The target is a CheW-like domain-containing protein from Pseudomonadota: MSSSAIQALDALERRFLEEALEAPVQNLERMKWVGTCLGIAGVPLLIGEGELEEIIETPNVMSIPGTKPWVLGVGSHMGGLIPIISGDVFFRKRPYAGRVRDYCMVLRRPGFYFGITLSGLERDMKFPLESRDMETAVDPDFADYTLGGFADGNRFLAVLDIDKLITDGDLSNAAANDPDSPEDQDNDQD

The starting design is a 63-residue minibinder: MERLREQIRFIFNFAGLEDVFEEGWEEFKRIYKKNPNMSLEEIVRLVIALSGLERKRKEAREN

Modelled complex:
Amino acid sequence: MSSSAIQALDALERRFLEEALEAPVQNLERMKWVGTCLGIAGVPLLIGEGELEEIIETPNVMSIPGTKPWVLGVGSHMGGLIPIISGDVFFRKRPYAGRVRDYCMVLRRPGFYFGITLSGLERDMKFPLESRDMETAVDPDFADYTLGGFADGNRFLAVLDIDKLITDGDLSNAAANDPDSPEDQDNDQD
Amino acid sequence: MERLREQIRFIFNFAGLEDVFEEGWEEFKRIYKKNPNMSLEEIVRLVIALSGLERKRKEAREN
């Protein structure tokens, strides 16, 4: 009996009970945004349910020549290889002199598999879906990679948009067919 | 092995070497088979370095 199977049964039971009690008002669980609060470069962010594959301890990495500055290197995970990205360098676009972050989140999509370092881990959260705020300003270094957010007490938690991160951002393979990229130009000197 | 191949392709992409990935993958498999004490990271780093050198040699000859 696995703990994920127990959690799945527990969630189903709660859903039945809430529907029975609130059917004439509305099914609040079907109207909620669900995800996890974590930190990158000191910024608290939300990532949606099912968007991250897992959170792991940051593995030891071996640097890979010719990669972008935000690539820490490649490590081992579950008998395979995983490139590790510095969330600090990627988003802040400057060197990071602090200690290697203890944890990273693993993201997987077709053609994309990597870990990105986290500055913090908090907890799973739920918000009313209709309360998603598209107007509140987010940290400028993250704004291009987020899509709205939710108020949480005195802070605003922007939702990280994984699709923007991996398809339209610097992580995308636009560099693979981008001959003007500085990284393609003069790495011959190795 | 299919997952490892995809992982290594993604690493080649981060190094700007996707166009030589097929040759690099074959070299990775060769080194992996012959060197049971090398870590996957060490082999990938070596293969990436060799692939970068080969691209430089080709570019120098054609210029």
């Amino acid at each position: 009996m696995s703990s994920s199977a127990i959690q799945a049964l527990d969630a189903l039971e709660r859903r039945f009970l809430e529907e029975a009690l609130e059917a004439p008002v509305q099914n609040l669980e079907r109207m909620k945004w669900v995800g996890t609060c974590l930190g990158i470069a000191g910024v608290p962010l939300l990532i949606g349910e099912g968007e991250l594959e897992e959170i792991i301890e940051t593995p030891n990495v071996m640097s890979i020549p010719g990669t972008k500055p935000w690539v820490l290197g490649v490590g081992s995970h579950m008998g395979g290889l995983i490139p590790i990205i510095s969330g600090d360098v990627f988003f802040r676009k400057r060197p990071y002199a602090g200690r290697v972050r203890d944890y990273c989140m693993v993201l997987r999509r077709p053609g994309f598999y990597f870990g990105i370092t986290l500055s913090g881990l908090e907890r799973d959260m739920k918000f009313p879906l209709e309360s998603r705020d598209m107007e509140t300003a987010v940290d400028p270094d993250f704004a291009d990679y987020t899509l709205g957010g939710f108020a949480d007490g005195n802070r605003f938690l922007a939702v990280l948009d994984i699709d923007k991160l991996i398809t339209d951002g610097d992580l995308s393979n636009a560099a693979a067919n981008d001959p003007d990229s500085p990284e393609d130009q003069d790495n011959d000197q190795d | 092995m299919e997952r490892l191949r995809e992982q290594i392709r993604f690493i080649f992409n981060f190094a700007g070497l996707e166009d030589v990935f097929e040759e690099g993958w074959e070299e990775f498999k060769r080194i992996y088979k012959k060197n049971p004490n090398m870590s996957l990271e060490e082999i990938v780093r070596l293969v990436i370095a060799l692939s970068g050198l080969e691209r430089k040699r080709k570019e120098a000859r054609e210029n």

The site is a largely hydrophobic stretch of strands, with target V74, L81 and P83, bordered by target M62 to V71, R108 to F114, and the loop around L171. The binder lays helices 1 and 3 across it. All structures and binding effects here are predictions rather than measurements, and may be mistaken.

Round 1 makes I11S in helix 1, a predicted loss against the start. The isoleucine rests on target V74, L81 and P83, whereas the serine variant cannot be placed reliably. Serine is probably too small and polar to cover that patch.

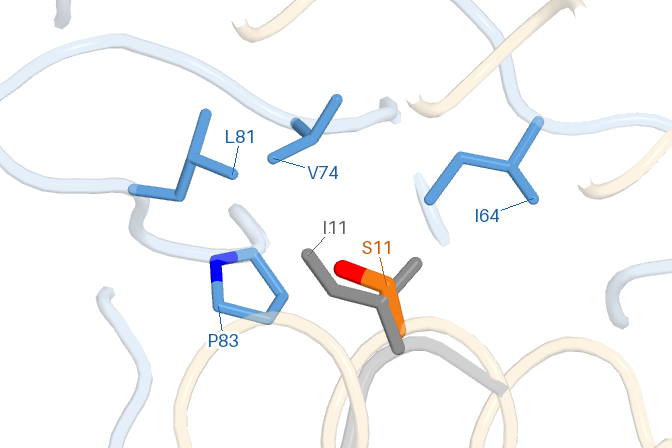
Binder I11S beside target V74, L81 and P83, with the old side chain gray, the new one orange and target residues blue. The close-ups each come from a single predicted structure, whose polar contacts are dashed; the text counts only contacts that most of the models share.

In round 2, R3K+F14D+E41A is predicted to impair binding. Binder R3 lies near the like charge of target R108, F14 sits among target W70, V71, P83, I85 and L171, and E41 hydrogen-bonds to target S76. No clear binding mode remains. Charge in a hydrophobic hollow and lost hydrogen bonds are both plausible causes, but cannot be separated here.

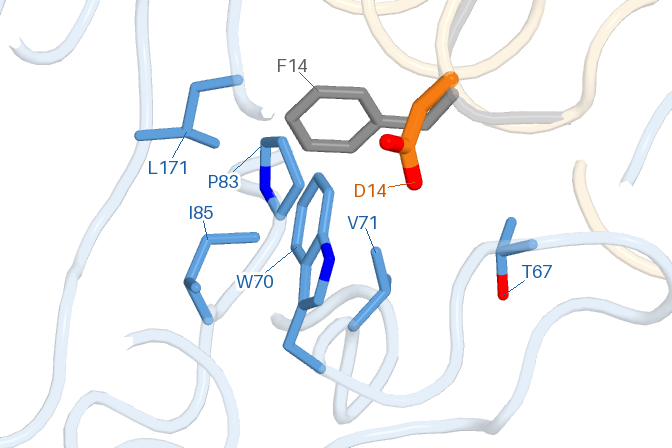
F14D overlaid on the earlier pose, among target W70, V71, I85 and L171.

Round 3, I11Q, gives a large predicted loss. The binder no longer settles into a dependable position. Glutamine has length that serine lacks, so the trouble seems to include polarity: target V74, L81 and P83 have no side-chain partner for a buried amide.

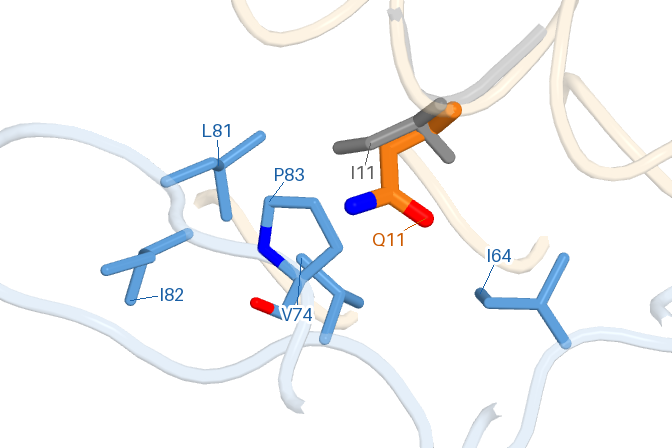
I11Q overlaid on the earlier pose, beside target V74, L81 and P83.

With I8Y in round 4, the modelled interface deteriorates. This helix 1 isoleucine touches target L81, and the variant's placement is uncertain. Several binder side chains converge on that leucine, perhaps leaving little room for a ring.

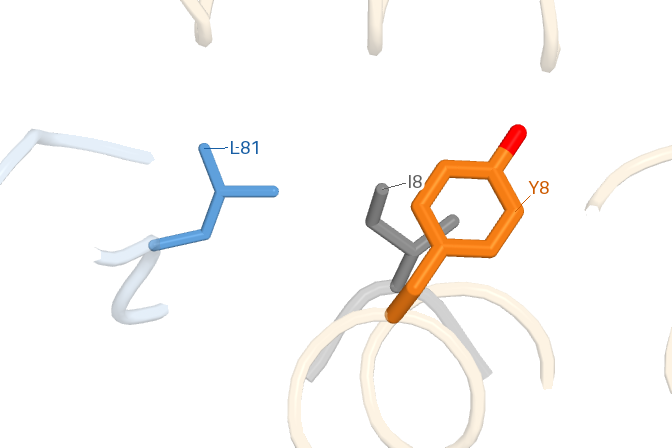
I8Y beside target L81.

Round 5 tries L40V in helix 3, which is predicted to impair binding. L40 also leans on target L81, and the shorter, β-branched valine may reach it poorly or suit the helix less. There is no trustworthy pose to decide between these.

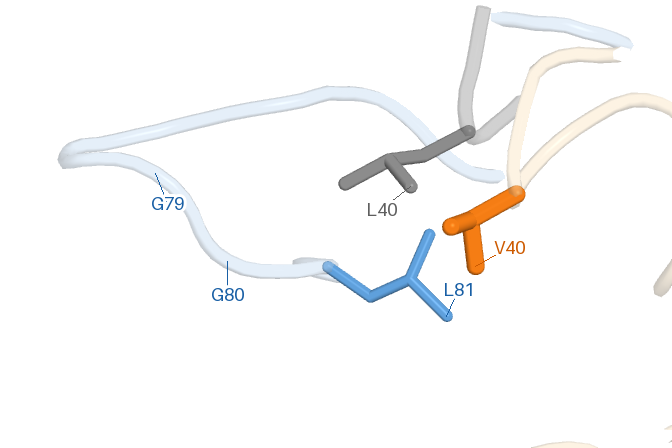
L40V near target G79, G80 and L81.

N13L, in round 6, leaves predicted binding about the same. The helix 1 asparagine has no consistent partner on the target, while leucine reaches target A175, apparently too marginal a contact to matter. The starting design remains the current lead.

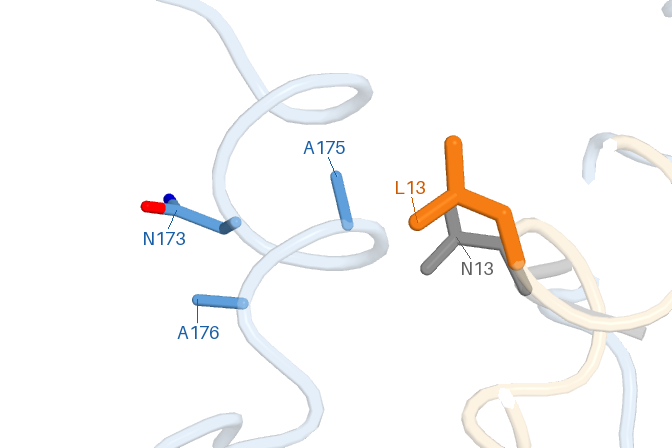
N13L near target N173, A175 and A176.

Round 7 makes E41Q in helix 3, a predicted gain that becomes the current lead. Glutamate bonds to the side chain and backbone of target S76; glutamine bonds instead to the backbone of target N60 and V74, still lying against M62, V74 and G75. An amide can donate hydrogen bonds as well as accept them, which may permit the switch. The whole binder also moves, with its F14 leaving target W70 and L171 and making a backbone hydrogen bond to target A175, so the benefit need not be local.

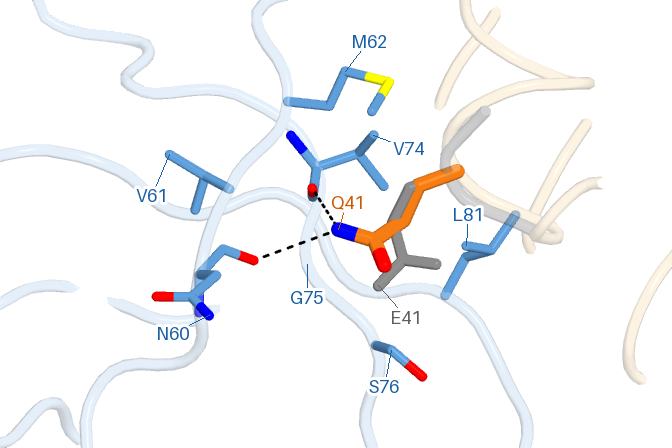
E41Q among target N60, M62, V74 and S76.

In round 8, V44M makes little predicted difference and is set aside. Both side chains reach from helix 3 to target L81. Elsewhere, binder F14 regains target W70 while binder R45 loses a hydrogen bond to target S63. Flexible methionine seems to be accommodated without net benefit.

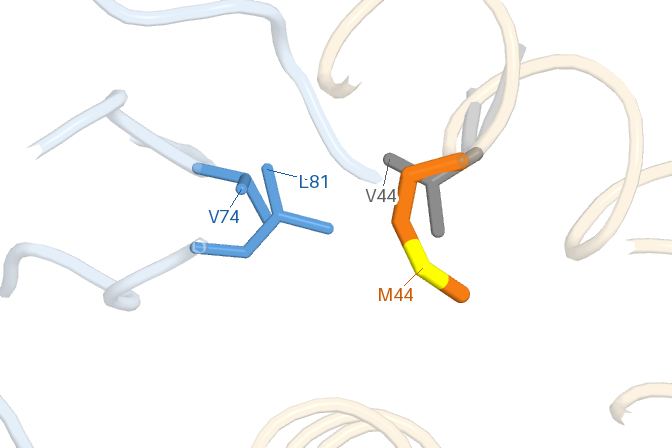
V44M beside target V74 and L81.

Round 9 brings N13R, and the modelled interface improves, so the mutation is kept. Where asparagine made no lasting contact, arginine lies against target F112 and hydrogen-bonds to the backbone of target G111. Its long stem and donor-rich tip plausibly supply a combination that leucine could not.

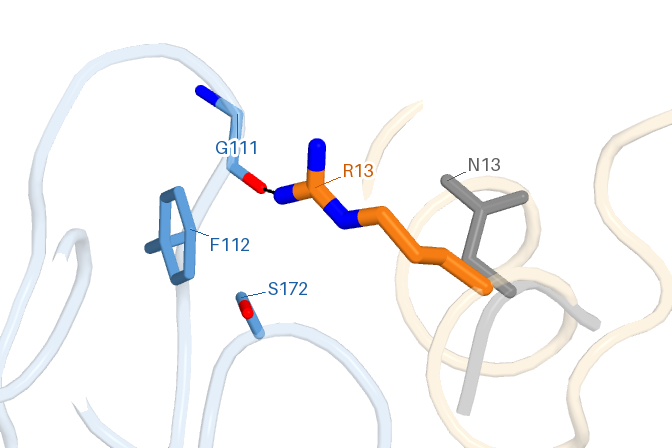
N13R near target G111, F112 and S172.

Q7R+I11A, in round 10, is a large predicted loss. In the current lead, Q7 of helix 1 touches target G80 and Y113 and bonds to the backbone of target L81, while binder I11 covers target L81 and P83. The variant has no convincing docked arrangement. Alanine may leave a cavity, and arginine may be repelled by target R108, but neither mutation is tested alone.

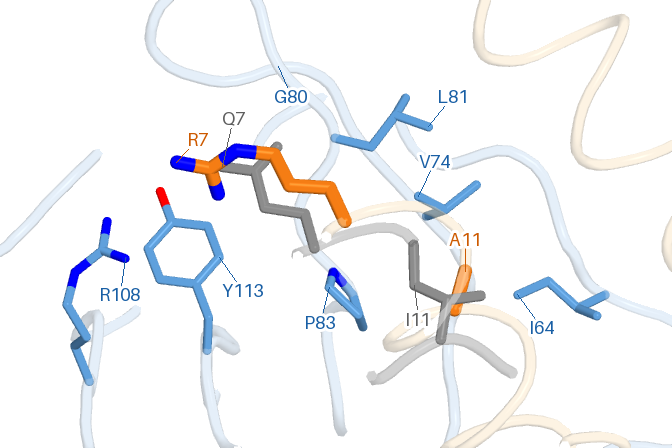
Q7R+I11A with target G80, L81, P83, R108 and Y113.

Round 11, F10L in helix 1, is predicted to improve binding and is carried forward. Leucine keeps the ring's contacts with target P83, F112 and Y113 but gives up G111 and F114. Meanwhile binder I11 picks up target I64 and V74, and binder I48 regains target I64. Although some hydrogen bonds disappear elsewhere, the smaller hydrophobe may let its neighbours seat more closely.

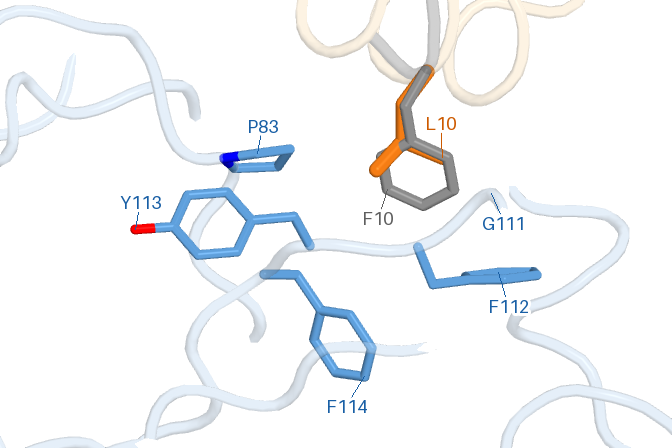
F10L against target P83, F112, Y113 and F114.

With F14Y in round 12, the modelled interface deteriorates sharply. Phenylalanine contacts target V71, P83, I85, L171 and A174. Tyrosine loses target V71 and I85, though it forms hydrogen bonds to the target backbone at L171 and A175. The hydroxyl probably displaces the ring from its hydrophobic seat, at a cost the new bonds do not repay.

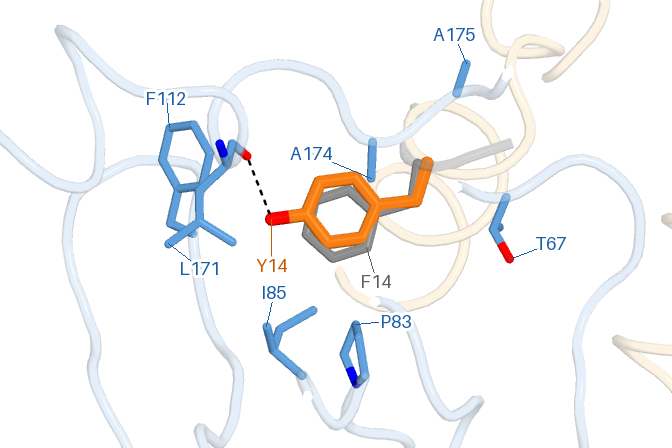
F14Y among target P83, I85, L171 and A175.

Round 13 makes L10R, which is predicted to impair binding severely. Leucine lies on target P83, F112 and Y113; with arginine, the complex cannot be modelled with any assurance. Burying charge against those rings is the likely penalty.

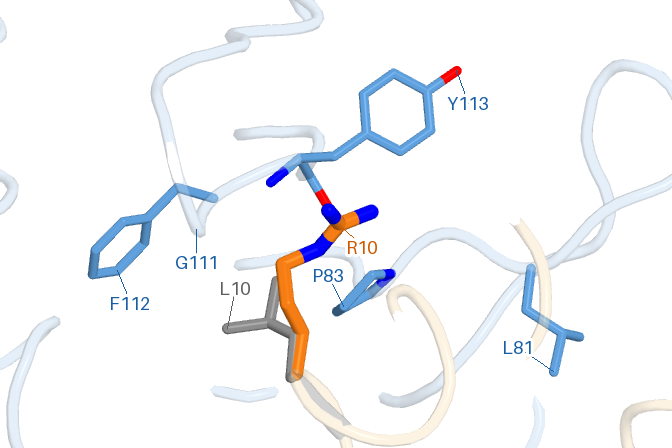
L10R overlaid on the earlier pose, beside target P83, F112 and Y113.

In round 14, Q7P+Q41E yields a predicted gain and becomes the current lead. Binder Q7 by now touches only target Y113, and proline adds target L81. The restored glutamate trades a backbone bond to target V74 for its earlier bonds to target S76. The binder repositions, bringing its L4 onto target G80 and its E6 into a hydrogen bond with the backbone of target G111. Proline often strains a helix, but this near the beginning it may reshape it usefully. The gain belongs to the pair, since neither is isolated in this background.

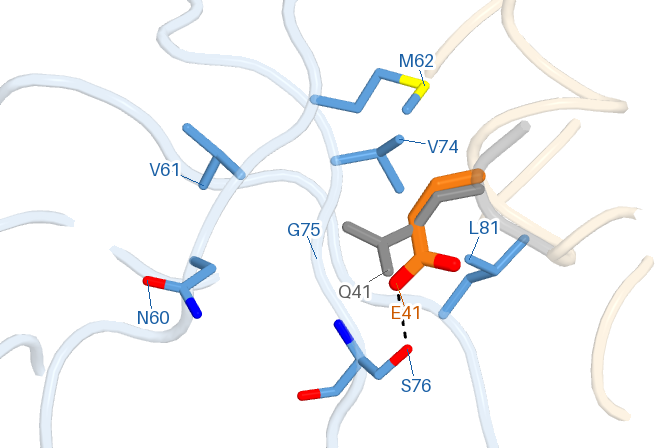
Q41E among target M62, V74, G75 and S76.

Round 15 combines I11L+W25F+Y32K; the modelled interface improves, and all three are kept. Leucine touches target V74 and P83 just as isoleucine did, and binder P7 gains target P83. Positions 25 and 32, in helix 2, have no persistent target contact before or after. The contacts do little to explain this gain.

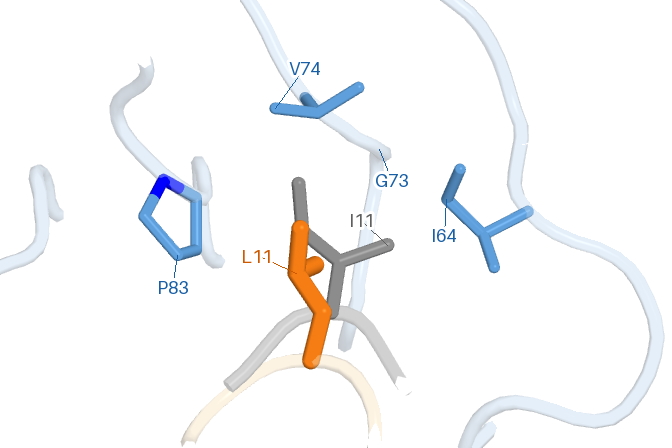
I11L beside target I64, V74 and P83.

R45N, in round 16, is predicted to be roughly neutral and is not adopted. The helix 3 arginine spans target M62, I64 and P65 and bonds to both the side chain and backbone of target S63. Asparagine retains only the M62 contact and the backbone bond, suggesting that the longer reach adds little.

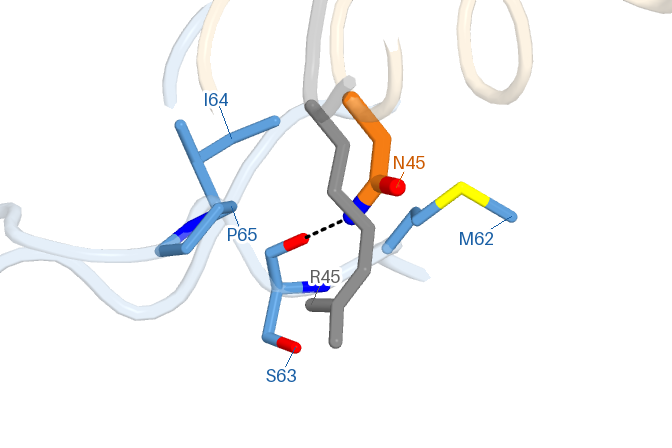
R45N alongside target M62, S63, I64 and P65.

Round 17 tries V44Y, a large predicted loss. Valine sits on target L81, whereas tyrosine lies against target I64 and V74. Some contacts form elsewhere, but binder L4, P7 and F14 lose target L81, P83 and T67, respectively. A rigid ring may lever helix 1 out of place where methionine could bend aside.

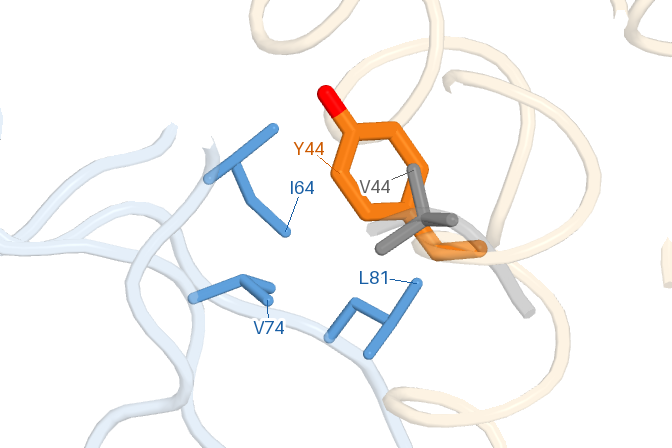
V44Y with target I64, V74 and L81.

In round 18, E41Q+R55M+E59K leaves predicted binding essentially unchanged, and the current lead stands. Glutamine again exchanges target S76 for the backbone of target N60 and V74, while positions 55 and 59, late in helix 3, make no regular contact either way. Glutamine's earlier advantage may depend on its surroundings, or be offset by the accompanying mutations.

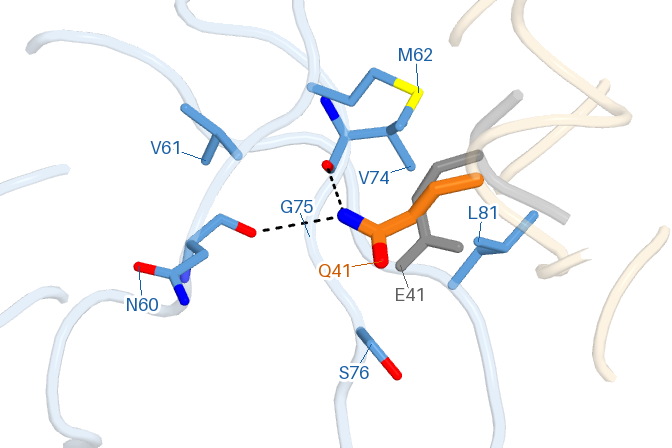
E41Q beside target N60, V74, G75 and S76.

The best design overall is that of round 15, which carries Q7P+F10L+I11L+N13R+W25F+Y32K and shows a large predicted gain over the start, with a confidently modelled interface: MERLREPIRLLFRFAGLEDVFEEGFEEFKRIKKKNPNMSLEEIVRLVIALSGLERKRKEAREN

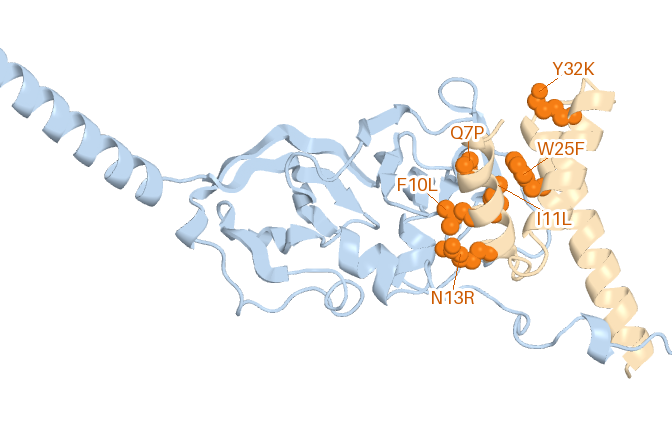
The final complex, with the target pale blue, the binder pale orange and side chains that differ from the start as orange spheres.

The predictions favor a closely fitted hydrophobic face. Binder L4, P7, I8, L40 and V44 surround target L81, leucine at position 10 covers target P83, F112 and F114, and leucine or isoleucine at 11 meets target V74 and P83. Position 14 does best with phenylalanine, lodged among target W70, V71, I85 and L171.

Around that face, they favor polar groups that reach the target backbone: glutamate or glutamine at binder position 41, depending on context, and arginine or asparagine at 45. Binder E6 bonds to target G111 and forms a salt bridge with target R108, though it is never varied. Arginine at 13 is a predicted gain when introduced, but holds no stable contact in the final model.

What the predictions disfavor is polarity or charge at binder positions 10, 11 and 14, even a single added hydroxyl at 14, along with shortening L40 to valine or placing a bulky tyrosine at 8 or 44.